Tuning a minibinder against Clostridium cytidylate kinase

The target was cytidylate kinase from Clostridium, an enzyme that phosphorylates CMP. Its binding site lay mostly on helices, with a few loop residues, and mixed charged, polar and hydrophobic side chains. The binder was a helical protein of 69 residues. Every structure here was a model, and every binding outcome was predicted from those models, with nothing measured.

Target sequence: MKITITGDLYSGKSSVAKGVCEVMDYTYFSVGELQRRLAVEKGMSIMEYNDYVFQNNLDHEVDNRTMAIGIENENFIFDARLAWYFIPNSFKIYFKVDIDIAVERAMESNRGECENYTCVQEAKERIIGRRRLEVTRFNEIYNIDIDNDSNYDLVIDTSHMTMKAVIEKTIEKLRECSDKK

Starting binder: MTKAERRALIARIARRLPEGGAKYLREQIEELRKRDPDSKQVLKDMFLYLIIFMPDNDEAIDVLVKALQ

Co-folded model of the target and the binder:
């Protein structure tokens, strides 16, 4: 089965995807891991590779390699914001999280930097602002709306679930789709 | 500024982000705003570059989010 995942910032999607891959014996792909692999193939550091790609007008290279992975492979999860768009025959999963839970998770990651109302509000504005810019930029470049739930085959709200529970639910839903044959 | 000139500038800034961090990026943004009428478009293109090529650099991405508000 071909699976793509994306989701809200602090939804825990990458950890869930890795857990699902371990249970299902699937290959985990991400843009960062793809870039590192391509850098090794070229004998470059990751920074040298990204520089080479960008300066030589190869900005579609990541998109093209995502499509190639989707064509050449089976039994994988591709973890990337736009993998669902570049691998159209994938089963597309979106992991949601409520903004207040995302802020709580963000504050835990910063580990005691600041917990007052101002820091909480700044974190919230940062998360919201980043998402708005992503939506706008991807719309301008690809003519897509990443906030449209109709893009995705499965939407999972992670706000009140443990990572283990999200992994189990995801596997259950994936097996249901397989069994419909 | 041409598209090629923007790409070269963004690559140059991005190369130094691991060492210079958010402070370096804020300084580069300040310099861009003083000299370049296209500075907003450069910042938009850099934001896209970071979320594609350096998606784990939350600190740099947050600097661009604030600068583009």
């Amino acid at each position: 089965m071909k699976i793509t995942i994306t989701g809200d910032l602090y939804s825990g999607k990458s950890s869930v995807a890795k857990g699902v891959c371990e249970v299902m014996d699937y290959t985990y792909f991400s843009v960062g891991e793809l870039q590192r692999r391509l850098a090794v193939e070229k004998g470059m550091s990751i920074m040298e590779y990204n520089d080479y790609v960008f300066q030589n007008n190869l900005d579609h290279e990541v998109d093209n390699r995502t499509m190639a992975i989707g064509i050449e492979n089976e039994n994988f999860i591709f973890d990337a914001r736009l993998a669902w768009y570049f691998i159209p025959n994938s089963f597309k999963i979106y992991f949601k999280v409520d903004i207040d839970i995302a802020v709580e998770r963000a504050m835990e990651s910063n580990r005691g930097e600041c917990e007052n109302y101002t820091c909480v509000q700044e974190a919230k504005e940062r998360i919201i602002g980043r998402r708005r810019l992503e939506v706008t930029r991807f719309n301008e470049i690809y003519n897509i709306d990443i906030d449209n739930d109709s893009n995705y085959d499965l939407v999972i709200d992670t706000s009140h679930m443990t990572m283990k529970a999200v992994i189990e639910k995801t596997i259950e839903k994936l097996r249901e789709c397989s069994d419909k044959k | 500024m041409t598209k090629a000139e923007r790409r070269a500038l963004i690559a140059r800034i991005a190369r130094r982000l691991p060492e210079g961090g958010a402070k370096y990026l804020r300084e580069q943004i300040e310099e861009l705003r003083k000299r370049d009428p296209d500075s907003k478009q450069v910042l938009k293109d850099m934001f896209l570059y970071l979320i594609i090529f350096m998606p784990d650099n939350d600190e740099a991405i947050d600097v661009l989010v604030k600068a583009l508000q």

The starting binder met the target with three helices. Helix 1 faced the target's Asp51, Phe54 and Asp59, helix 3 reached across to its Arg137 and Phe138, and helix 4 lay along its Arg126, Arg130 and Leu133. Each candidate applied one or two swaps to the best design so far and was compared with it.

1. Following L48D, the complex was predicted to be far more stable. Leu48, in binder helix 3, had rested against the target's Phe138 and Ile141. Aspartate gave up Phe138, kept Ile141 and formed a salt bridge with the target's Arg137, which the binder's Asp45 stopped bridging. Position 48 was probably a better place from which to meet that positive charge. The swap was carried forward.

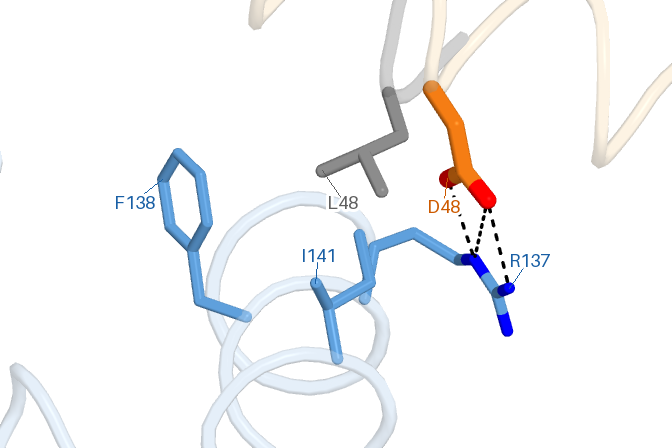
L48D beside the target's Arg137, Phe138 and Ile141, with the old side chain gray, the new one orange and target residues blue. Here and below, any dashes link polar atoms that lie close in one sampled model; the text counts only contacts that most of the models share.

2. Due to A11H and P55S, the modelled interaction was badly undermined. In helix 1, Ala11 had touched the target's Phe54; histidine added Gln55 and a hydrogen bond to Asp51. In the loop after helix 3, serine still hydrogen-bonded to the target's Arg81, as proline's backbone had, and also reached Arg130. However, the binder's Phe53 lost the target's Asn50 and Phe54. That lost packing, or a looser loop, may have outweighed the new bonds. Neither swap could be blamed alone, and both were dropped.

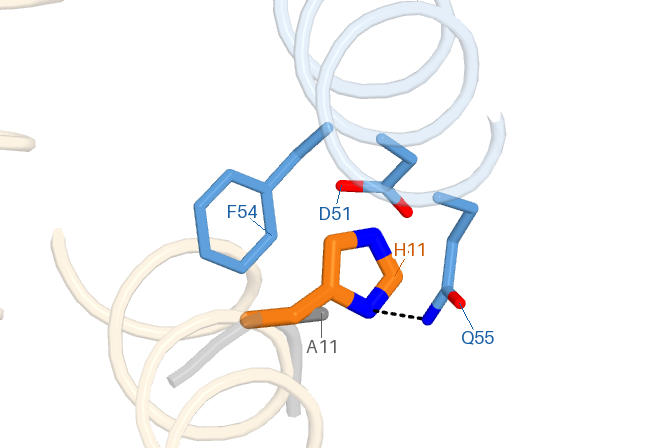
A11H with the target's Asp51, Phe54 and Gln55.

3. With K3R, binding was predicted to be compromised. Lys3, early in helix 1, had no lasting contact with the target, and arginine only grazed its Asn57. Meanwhile the binder's Asp48 lost touch with the target's Ile141. The longer side chain seemed to gain too little here, and the lysine stayed.

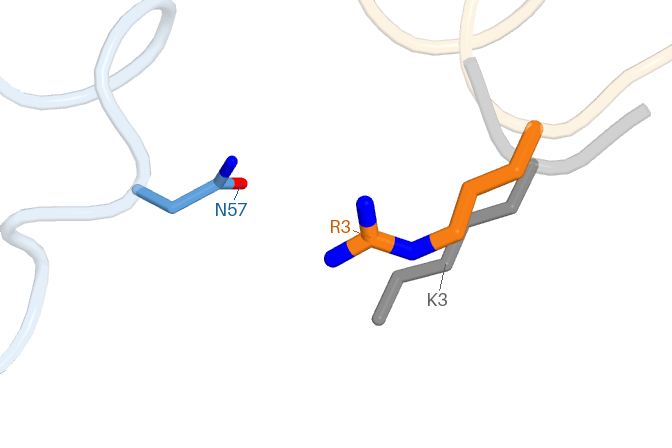
K3R near the target's Asn57.

4. Under D48P and P55A, the predicted interface became much weaker. The binder could no longer be placed reliably, so there were no new contacts to read. Proline could not replace Asp48's salt bridge to the target's Arg137 and may have distorted helix 3. Alanine, for its part, removed a rigid loop residue whose backbone had bonded to the target's Arg81. The pair was discarded.

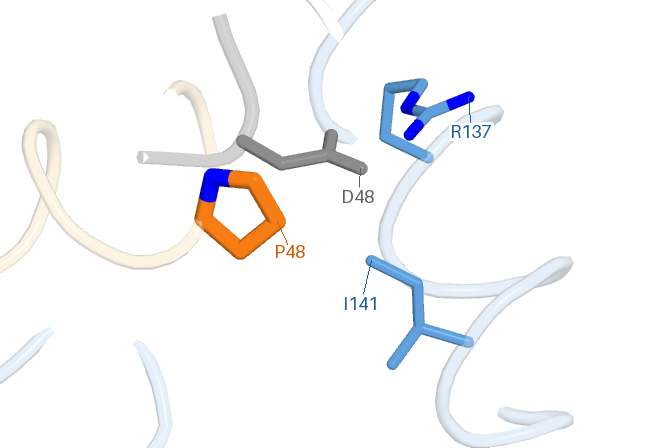
D48P with the target's Arg137 and Ile141.

5. The takeaway for D48N and E59Q was that predicted binding deteriorated sharply. Asn48 still touched the target's Arg137, but a hydrogen bond replaced the salt bridge. Position 59, in binder helix 4, made no steady contact as either glutamate or glutamine. Losing the charge at 48 was the likelier cause, although the swaps were not separated. Neither was kept.

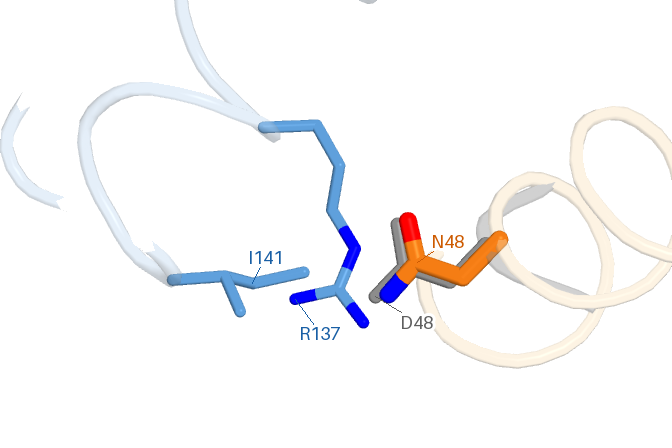
D48N with the target's Arg137 and Ile141.

6. Next came A11V and I52L, which raised the predicted affinity over the best design so far. Where Ala11 had touched the target's Phe54, the larger valine leaned on Asp51 and Gln55. In helix 3, Ile52 had only brushed the target's Gln35 and Ile141, whereas Leu52 bonded to Gln35 through its backbone. The binder's Tyr49 also gained a hydrogen bond to the target's Asp51, while Asp48 lost packing but kept its salt bridge. The two helices may have settled into a better fit, and both swaps were carried forward with the credit shared.

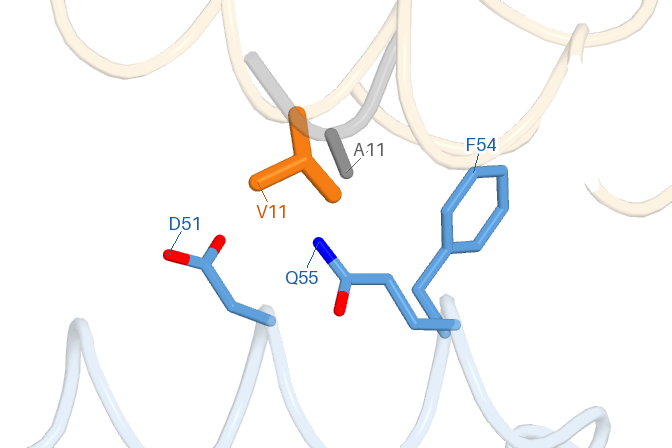
A11V with the target's Asp51, Phe54 and Gln55.

7. Following R35K, the modelled complex was about as stable as before. This position in binder helix 2 made no steady contact with the target as either residue. Exchanging one positive side chain for another away from the interface apparently mattered little, and the arginine was retained.

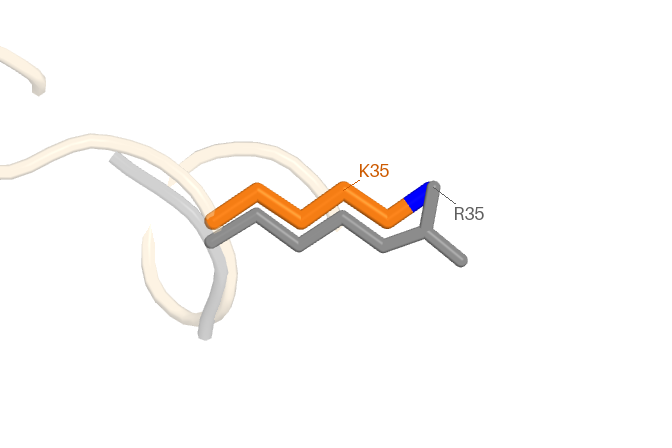
R35K, with no target residue close enough to be drawn.

8. Due to V65N, the predicted interaction was undermined. Val65, in helix 4, had sat against the target's Gly129 and Arg130, and asparagine held on to Gly129 only. A glycine leaves a helix surface open to close packing, which probably suited a compact hydrophobic side chain better than an amide with no hydrogen-bond partner there. Valine stayed.

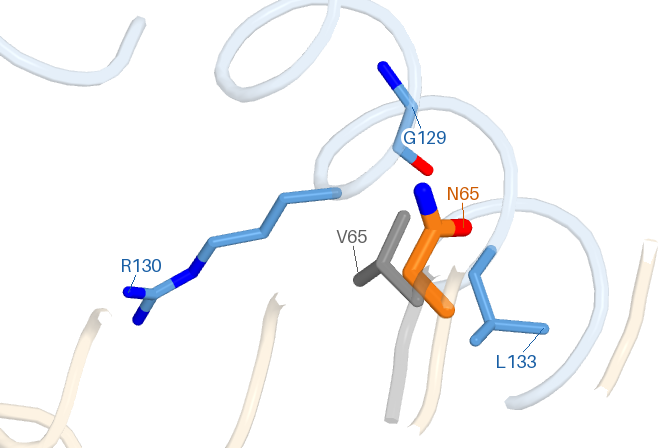
V65N with the target's Gly129, Arg130 and Leu133.

9. With P55A and V65T, binding was expected to be severely compromised. Pro55's backbone had been bonding to the target's Arg130, but alanine merely skimmed Arg81 and Arg130. Threonine, similar in shape to valine, kept the target's Gly129 and Arg130 and added Leu133. The contacts pointed toward the loop as the problem, though placing a hydroxyl in the packed patch could also have cost something. Both swaps were dropped.

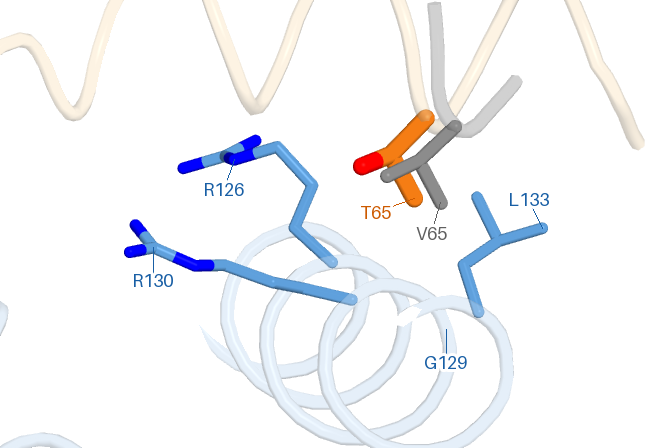
V65T with the target's Arg126, Gly129, Arg130 and Leu133.

10. Under F53N, the modelled interface became far weaker. The binder's Phe53, in helix 3, had lain against the target's Asn50 and Phe54. Asparagine kept Asn50 and hydrogen-bonded to Gln35, but lost Phe54. A small polar group was probably a poor substitute for a broad ring against an aromatic neighbour, so the phenylalanine remained.

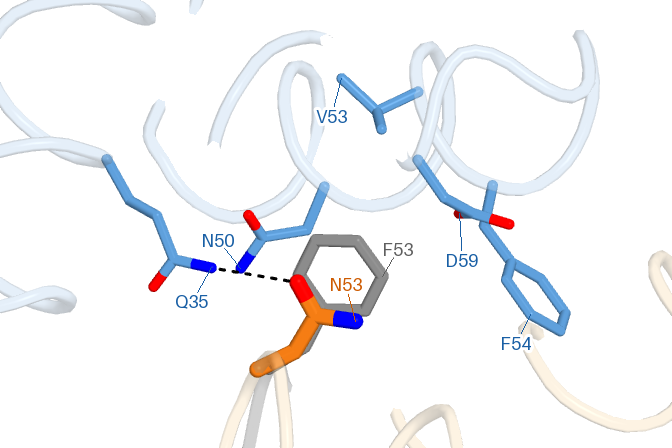
F53N with the target's Gln35, Asn50, Val53, Phe54 and Asp59.

11. For I10D, the takeaway was a steep decline in predicted binding. Ile10, in helix 1, had packed against the target's Phe54, and aspartate did so too. That put a charge against a hydrophobic ring, where shedding water was likely to be costly. The binder's Tyr49 also lost its bond to the target's Asp51, and contacts gained elsewhere did not compensate. Isoleucine was kept.

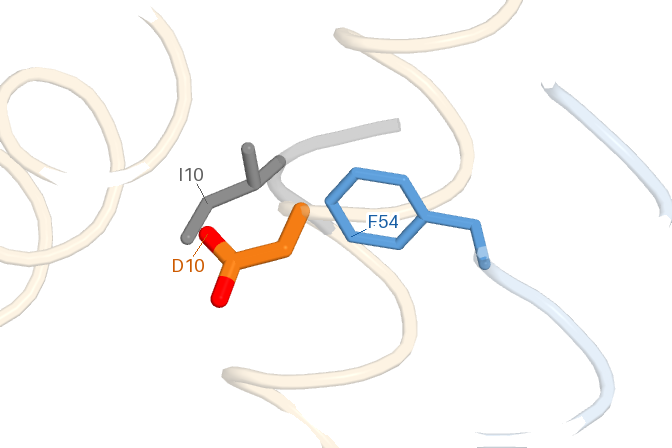
I10D beside the target's Phe54.

12. Then came K3R and L43F, and predicted affinity rose relative to the best design so far. Lys3 had by now been grazing the target's Asn57; arginine packed against it and formed a hydrogen bond. Position 43, in helix 3, had no steady target contact before or after. Elsewhere, the binder's Lys44 gained a salt bridge to the target's Glu140, and Val65 reached Leu133. Since K3R alone had fared worse earlier, its value probably depended on Phe43 or on the swaps at 11 and 52, or else Phe43 supplied the gain indirectly. Both were carried forward.

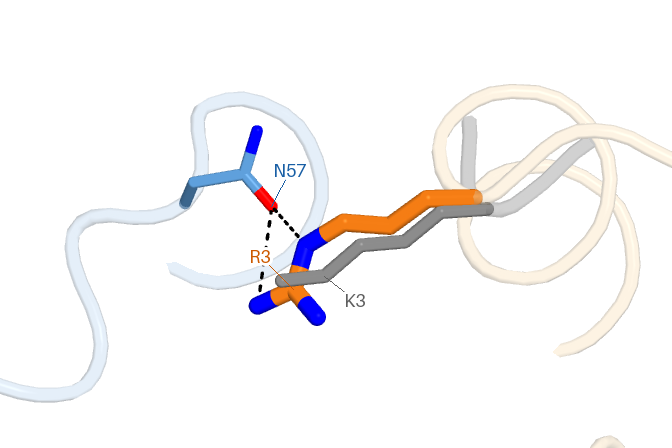
K3R with the target's Asn57.

13. Following P55E and V65A, the complex was computed to be much less stable. Glu55 traded proline's backbone bond to the target's Arg130 for a salt bridge and hydrogen bond with Arg81, plus packing on Val31 and Ala80. The smaller Ala65 kept Arg130 but lost Gly129 and Leu133. The binder's Arg3 also lost its hydrogen bond, and Lys44 its salt bridge. Thinner packing and a shifted loop may together have outweighed the new charge pair. Neither swap was kept.

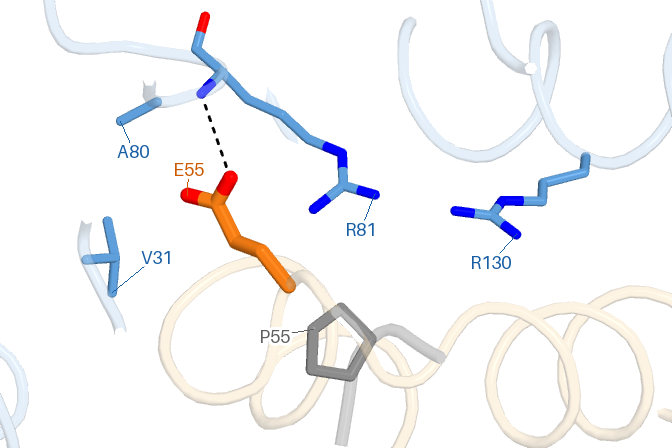
P55E with the target's Val31, Ala80, Arg81 and Arg130.

14. Due to D48E, the predicted interaction was heavily undermined. Glutamate preserved the salt bridge to the target's Arg137, but its extra length brought it near the target's Asp59, another negative charge. The binder's Val11 also lost contact with the target's Gln55. Repulsion was a plausible cause, suggesting that reach mattered as well as charge. Aspartate stayed.

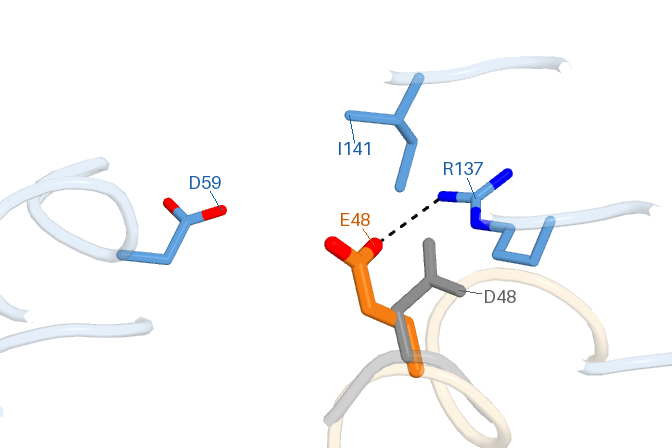
D48E with the target's Asp59, Arg137 and Ile141.

15. With L52V, binding was predicted to be compromised. Valine kept leucine's backbone bond to the target's Gln35, so the local contacts did not explain the decline. Nearby, the binder's Ile51 exchanged the target's Glu134 for Phe138, and Pro55 lost its bond to Arg130. Valine, like the original isoleucine, branches close to the backbone and may have suited the end of helix 3 less well. Leucine was retained.

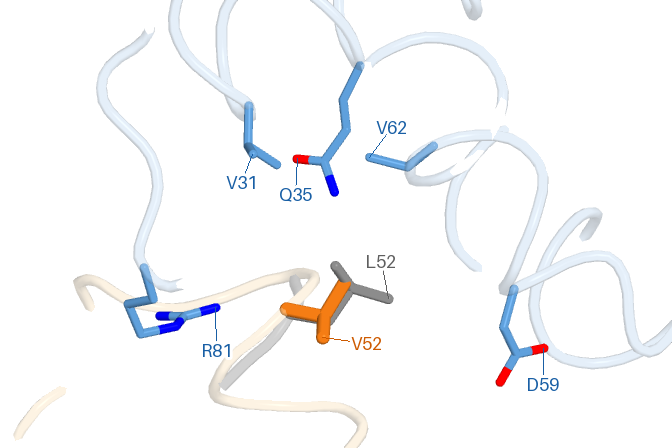
L52V with the target's Val31, Gln35, Asp59, Val62 and Arg81.

The best design overall was candidate 12, carrying K3R, A11V, L43F, L48D and I52L. It was predicted to bind far better than the starting binder, with a confidently modelled interface.

Final binder: MTRAERRALIVRIARRLPEGGAKYLREQIEELRKRDPDSKQVFKDMFDYLILFMPDNDEAIDVLVKALQ

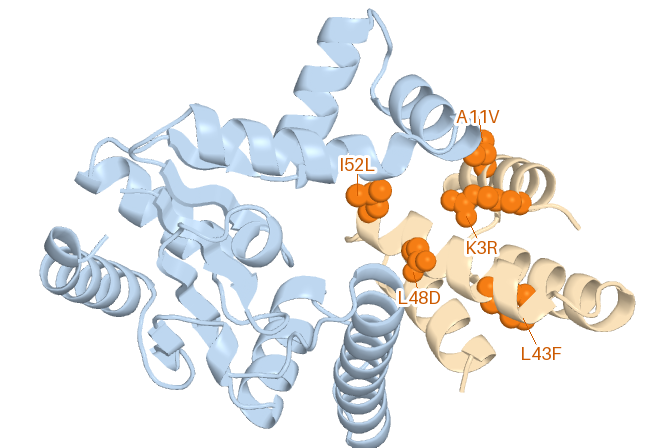
The final complex, with the target pale blue, the binder pale orange and side chains that differ from the start as orange spheres.

For this target, the predictions favored a short acidic side chain at binder position 48, paired with the target's Arg137. Around the target's Phe54, they favored hydrophobic Ile10 and aromatic Phe53, and against its Gly129, Arg130 and Leu133, a compact Val65. Leucine at 52 and proline at 55 appeared to suit the turn out of helix 3, although proline was only ever replaced alongside another swap. Val11, Arg3 and Phe43 helped only as members of pairs.

Salt bridges from the binder's Arg7, Arg15, Asp58 and Asp62 to the target's Asp59, Asp51, Arg130 and Arg126, respectively, appeared in both the starting and final models but were never tested directly. The predictions argued against lengthening or neutralizing Asp48, putting polar groups into the hydrophobic contacts, and giving up packing for an extra hydrogen bond or charge pair.